Q: The target is HesB, an Fe-S cluster assembly protein from Nocardioides plantarum, and the binder is an antibody Fv.

Target: MLTLTENASTIVRDITAQPEHTETAGLRIAADGDPSSFTIAPVTGAEPADLVVEQAGATVFLDEGAAEVLDDKILDAAIDDQGRVEFALAHQA

Starting design: VH: EVQLVESGGGLVQPGGSLRLSCAASGYTPLMFLVNWVRQAPGKGLEWVGWILELNGRTTYAADFKRRFTFSLDTSKSTAYLQMNSLRAEDTAVYYCAKRSILGKYSPEGVRVWGQGTLVTVSS VL: DIQMTQSPSSLSASVGDRVTITCSASQDVSDYLNWYQQKPGKAPKVLIYFADKLQSGVPSRFSGSGSGTDFTLTISSLQPEDFATYYCQQDYSSPWTFGQGTKVEIK

Where does the antibody sit?

A: It covers a hydrophobic patch formed by the target's Ile15, on a helix, and Ile40, Val85 and Phe87, on strands. The heavy-chain CDR-H3 loop lies here, while the light chain meets the target's polar Gln82 and Arg84. Numbering is sequential along each chain. All structures and binding effects are a model's predictions, presumably reasonable but unmeasured.

Q: With the starting design as the parent, what happens with heavy-chain Tyr105 to Ile and Pro107 to Leu?

A: The design scores far below the parent. Tyr105 originally pairs backbones with the target's Ile40, rests against Ile40, Glu86 and Phe87, and hydrogen-bonds to Phe87's backbone. Pro107 touches the target's Thr39. The variant cannot be placed reliably, so its contacts are unknown, and neither edit can be singled out.

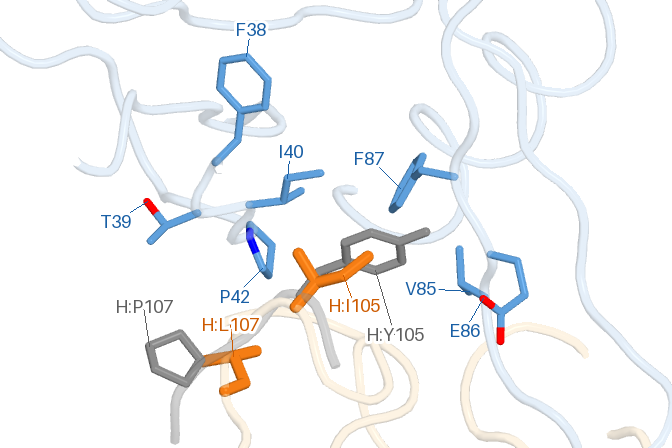
Heavy-chain Tyr105 to Ile and Pro107 to Leu near the target's Thr39, Ile40 and Phe87, with old side chains gray, new ones orange and target residues blue. Each close-up shows one of several predicted models, with close polar atoms joined by dashes; the discussion ignores those that don't recur across predictions.

Q: What about heavy-chain Met31 to Pro with light-chain Tyr92 to Asp?

A: Predicted affinity is about level, and the parent stays. Proline keeps methionine's contact with the target's Ile15. Asp92 loses the backbone hydrogen bond to the target's Arg84, and some packing on Pro19 and Gln82 disappears elsewhere. These contacts may matter little, or the edits may offset each other.

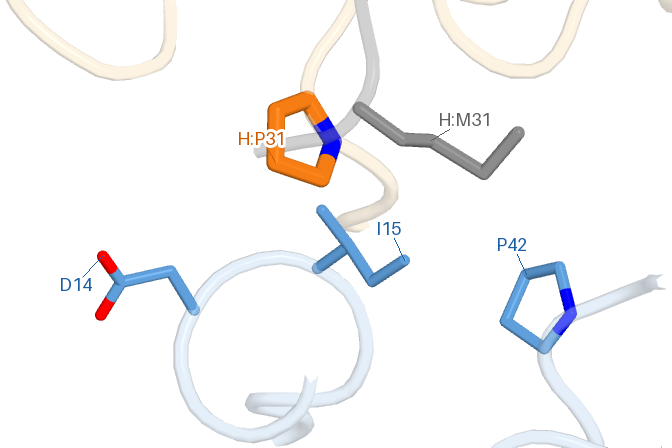
Heavy-chain Met31 to Pro near the target's Asp14, Ile15 and Pro42.

Q: And heavy-chain Lys104 to Tyr?

A: This is predicted to weaken binding. Lysine forms a salt bridge with the target's Glu86, whereas neutral tyrosine finds no lasting contact. Losing the charge pair with nothing in return may be the cost.

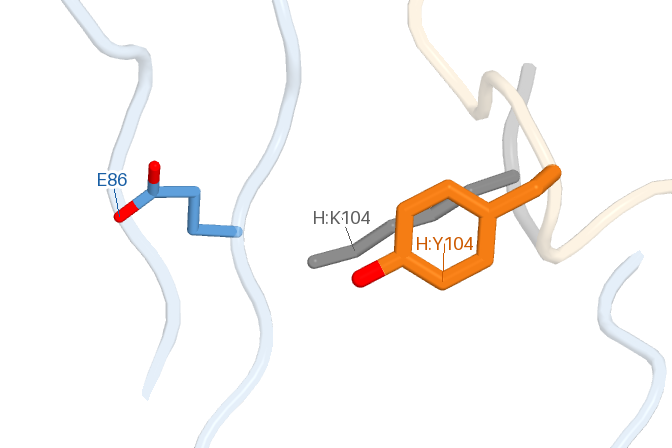
Heavy-chain Lys104 to Tyr near the target's Glu86.

Q: How do heavy-chain Leu54 to Glu and Leu102 to Phe fare?

A: The design comes out far behind in the prediction. In the parent, Leu54 lies against the target's Asp14 and Ile79, and Leu102 nestles among Ile15, Val85 and Phe87. No dependable arrangement emerges for the variant. Glutamate might repel Asp14, or phenylalanine might crowd the patch.

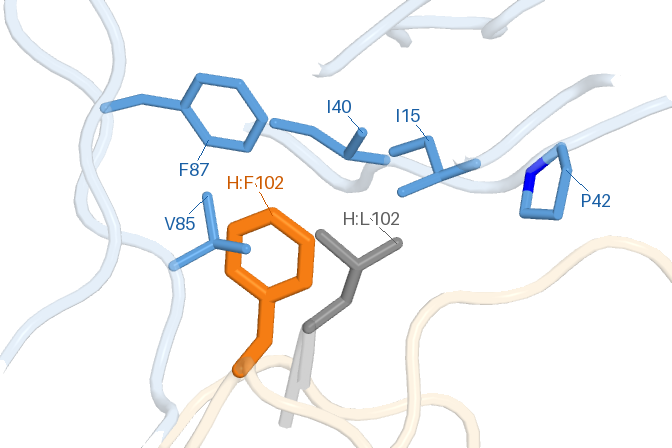
Heavy-chain Leu102 to Phe, overlaid on the parent's pose, near the target's Ile15, Val85 and Phe87.

Q: What of heavy-chain Arg99 to His and Leu102 to Lys?

A: Predicted affinity falls sharply. Arg99 only grazes the target's Gln82 and Arg84, while Leu102 sits in the hydrophobic patch. Burying lysine's charge there would plausibly be costly, but the new contacts are uncertain and the histidine could contribute.

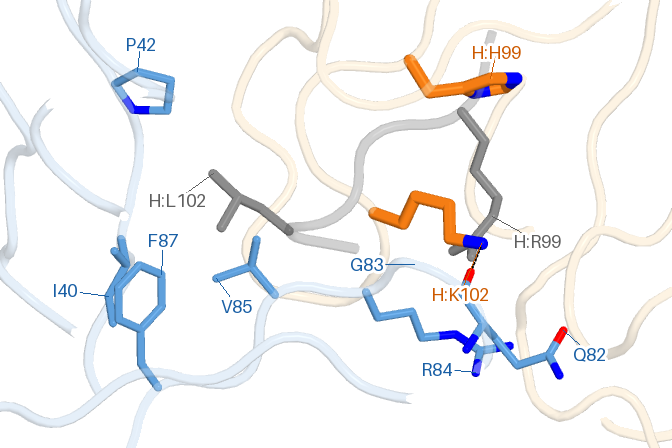
Heavy-chain Arg99 to His and Leu102 to Lys near the target's Gln82, Arg84, Val85 and Phe87.

Q: And heavy-chain Leu102 to Ser with light-chain Tyr92 to Leu?

A: The pair is predicted to impair binding severely, leaving no trustworthy placement. Small, polar serine probably cannot replace leucine's hydrophobic packing. Tyr92's backbone hydrogen bond to the target's Arg84 may also be disturbed.

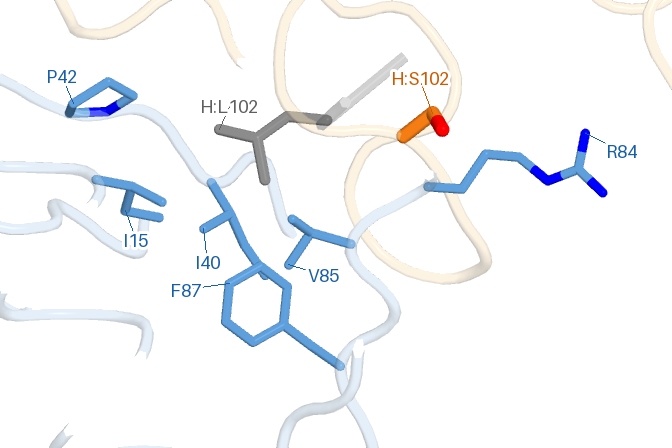
Heavy-chain Leu102 to Ser near the target's Ile15, Val85 and Phe87.

Q: What happens with heavy-chain Tyr27 to Trp and Tyr105 to Ile?

A: This design scores far below the parent, and its position on the target is unresolved. Tyr27 originally hydrogen-bonds to the backbone of the target's Ala17 and touches Gln18 and Pro19. Both designs containing Ile105 fare badly, suggesting that tyrosine matters there, though neither isolates the edit.

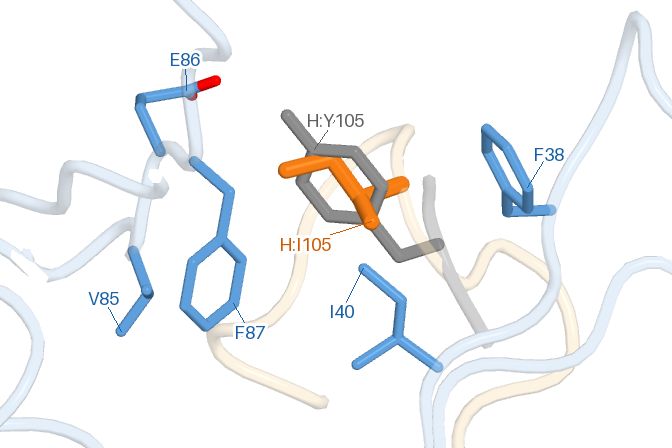
Heavy-chain Tyr105 to Ile near the target's Ile40, Glu86 and Phe87.

Q: What does light-chain Ser94 to Arg do?

A: Predicted affinity falls. Arginine gains a salt bridge with the target's Asp81 and keeps the backbone hydrogen bond to Gln82, but trades serine's other hydrogen bond to Gln82 for packing. Light-chain Trp96 also stops packing there, and heavy-chain Arg57 loses its bond to the target's Asp80 backbone. The longer side chain seems to disrupt more than it adds.

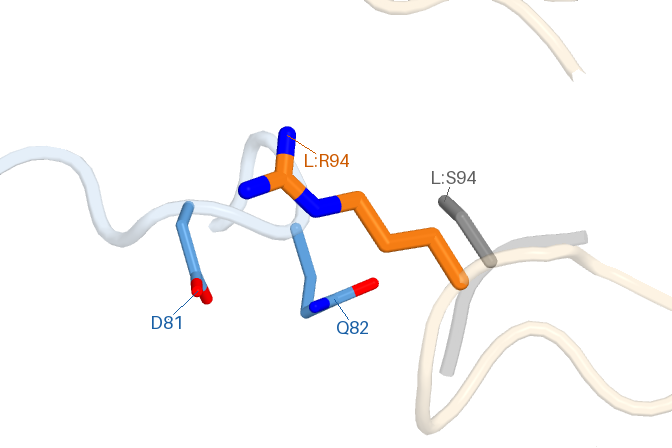
Light-chain Ser94 to Arg near the target's Asp81 and Gln82.

Q: And heavy-chain Gly109 to Glu?

A: It comes out ahead in the prediction and becomes the parent. Neither residue makes a stable target contact from this CDR-H3 position. Elsewhere, heavy-chain Pro107 gains packing on the target's Ala41, while heavy-chain Lys104's salt bridge and light-chain Trp96's packing disappear. The contacts do not clearly explain the gain, but that salt bridge appears dispensable.

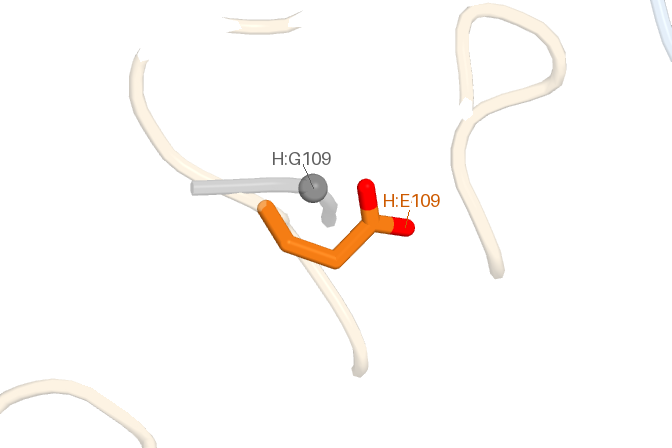
Heavy-chain Gly109 to Glu, with no target residue near enough to draw.

Q: What about heavy-chain Pro29 to Leu and Leu52 to Ser?

A: They are predicted to strengthen binding, and both carry forward. In CDR-H1, Pro29 touches only the target's Gln18. Leucine keeps that contact, reaches Pro42, Val43 and Thr44, and adds a backbone hydrogen bond to Gln18. Heavy-chain Leu30 also replaces Met31 against Pro42. In CDR-H2, Ser52 gives up leucine's contact with the target's Ile79. The broader CDR-H1 packing may outweigh that loss, although the edits' effects cannot be separated.

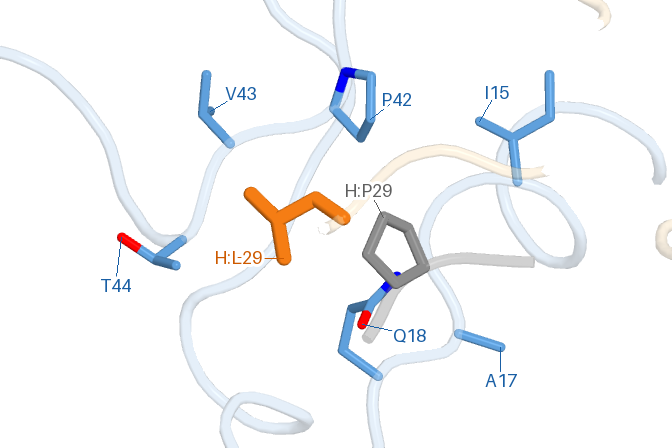
Heavy-chain Pro29 to Leu near the target's Gln18, Pro42, Val43 and Thr44.

Q: How does heavy-chain Leu30 to Trp fare with light-chain Asp91 to Tyr?

A: The design scores below the parent. Tryptophan keeps the contact with the target's Pro42 and adds Ala41, while Tyr91 retains the backbone hydrogen bond to the target's Arg84. These contacts leave the decline unexplained.

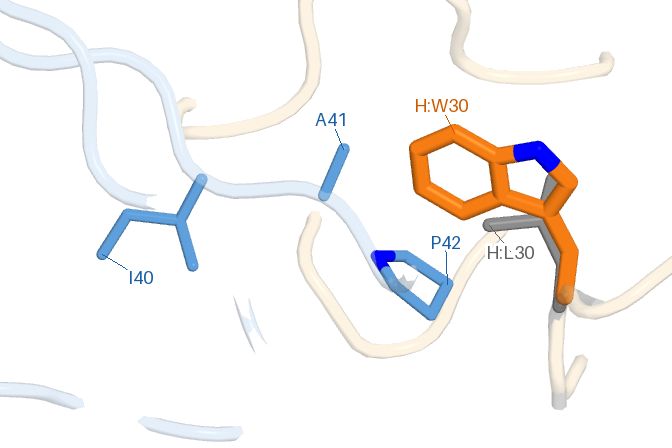
Heavy-chain Leu30 to Trp near the target's Ile40, Ala41 and Pro42.

Q: And heavy-chain Leu33 to Met with Ser106 to Leu?

A: Predicted affinity rises, making this the parent. Met33 rests on the target's Gly83, as leucine does. Ser106 merely brushes the target's Ile40, whereas Leu106 settles against Ala41. That extra nonpolar contact may help, though methionine could contribute too. The gain comes despite heavy-chain Arg57 losing a hydrogen bond to the target's Asp81 backbone.

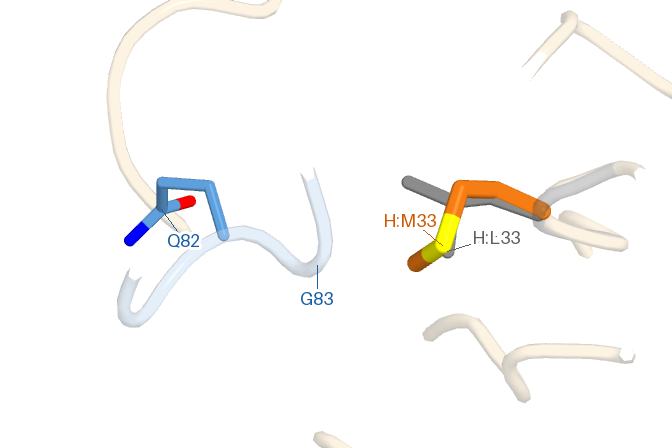
Heavy-chain Leu33 to Met near the target's Gln82 and Gly83.

Q: What does heavy-chain Tyr105 to Arg do?

A: It comes out far behind in the prediction. Arginine preserves backbone pairing and packing with the target's Ile40, but loses both the packing and the hydrogen bond with Phe87. Heavy-chain Arg57's bond returns without rescuing the design. This lone edit suggests that tyrosine's fit against Phe87 is central, consistent with the isoleucine designs.

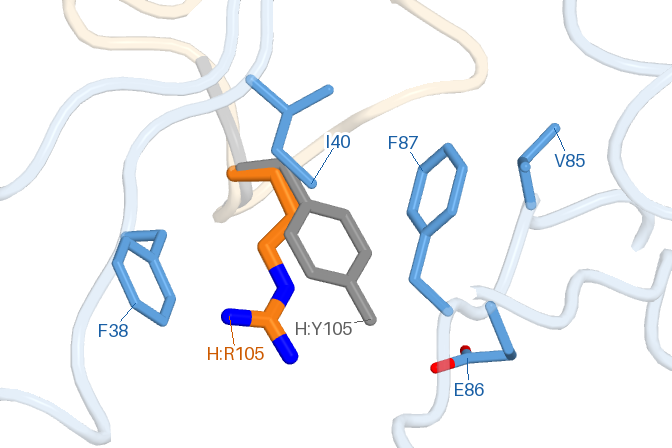
Heavy-chain Tyr105 to Arg near the target's Ile40 and Phe87.

Q: And heavy-chain Leu102 to Val?

A: The edit is predicted to weaken binding. Leucine presses against the target's Ile15, Val85 and Phe87, while shorter valine only skims Ile15, Ile40 and Val85. Alongside the phenylalanine, lysine and serine designs, this suggests that the patch needs a particular reach and shape as well as hydrophobicity.

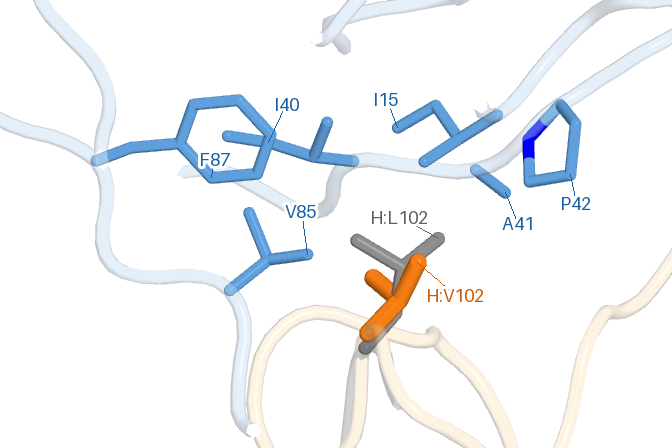
Heavy-chain Leu102 to Val near the target's Ile15, Ile40, Val85 and Phe87.

Q: What about heavy-chain Leu102 to Val together with light-chain Tyr32 to Arg?

A: Predicted affinity falls far below the parent's. Valine retains packing only on the target's Val85. Arg32 lies against the target's Arg84, as tyrosine does, and gains a salt bridge with Glu86, to which heavy-chain Tyr105 now hydrogen-bonds. The drop exceeds that with valine alone, so repulsion between the two arginines plausibly outweighs these additions.

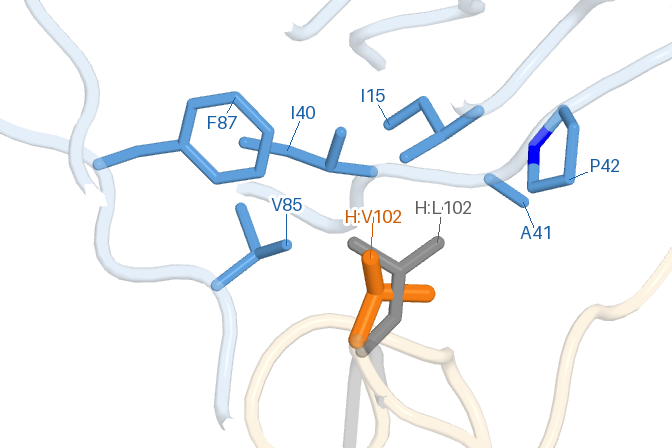
Heavy-chain Leu102 to Val beside the target's Ile15, Val85 and Phe87.

Q: Which design is best overall?

A: The one carrying heavy-chain Pro29 to Leu, Leu33 to Met, Leu52 to Ser, Ser106 to Leu and Gly109 to Glu, with the light chain unchanged. It scores far above the start, with a confidently predicted interface.

Final design: VH: EVQLVESGGGLVQPGGSLRLSCAASGYTLLMFMVNWVRQAPGKGLEWVGWISELNGRTTYAADFKRRFTFSLDTSKSTAYLQMNSLRAEDTAVYYCAKRSILGKYLPEEVRVWGQGTLVTVSS VL: DIQMTQSPSSLSASVGDRVTITCSASQDVSDYLNWYQQKPGKAPKVLIYFADKLQSGVPSRFSGSGSGTDFTLTISSLQPEDFATYYCQQDYSSPWTFGQGTKVEIK

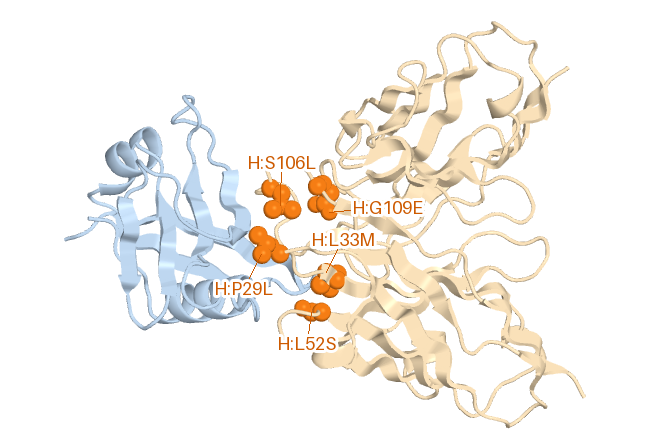
The final complex, with the target pale blue, the binder pale orange and side chains that differ from the start as orange spheres.

Q: What does this target want from a binder?

A: The predictions favor two heavy-chain anchors: leucine at 102 against the target's Ile15, Val85 and Phe87, and tyrosine at 105 against Ile40 and Phe87. Heavy-chain Ile101 and Tyr105 also pair backbones with the target's strands. Around them, the favored design has heavy-chain leucines at 29, 30 and 106 covering the target's Ala41 to Thr44, plus Glu109, whose benefit appears indirect.

On the light chain, the predictions favor neutral Tyr32 beside the target's Arg84, backbone hydrogen bonds to that arginine from positions 91 and 92, and small, polar Ser94 at the target's Gln82. They argue against replacing either anchor, or adding arginine at light-chain 32 or 94, even when it gains a salt bridge.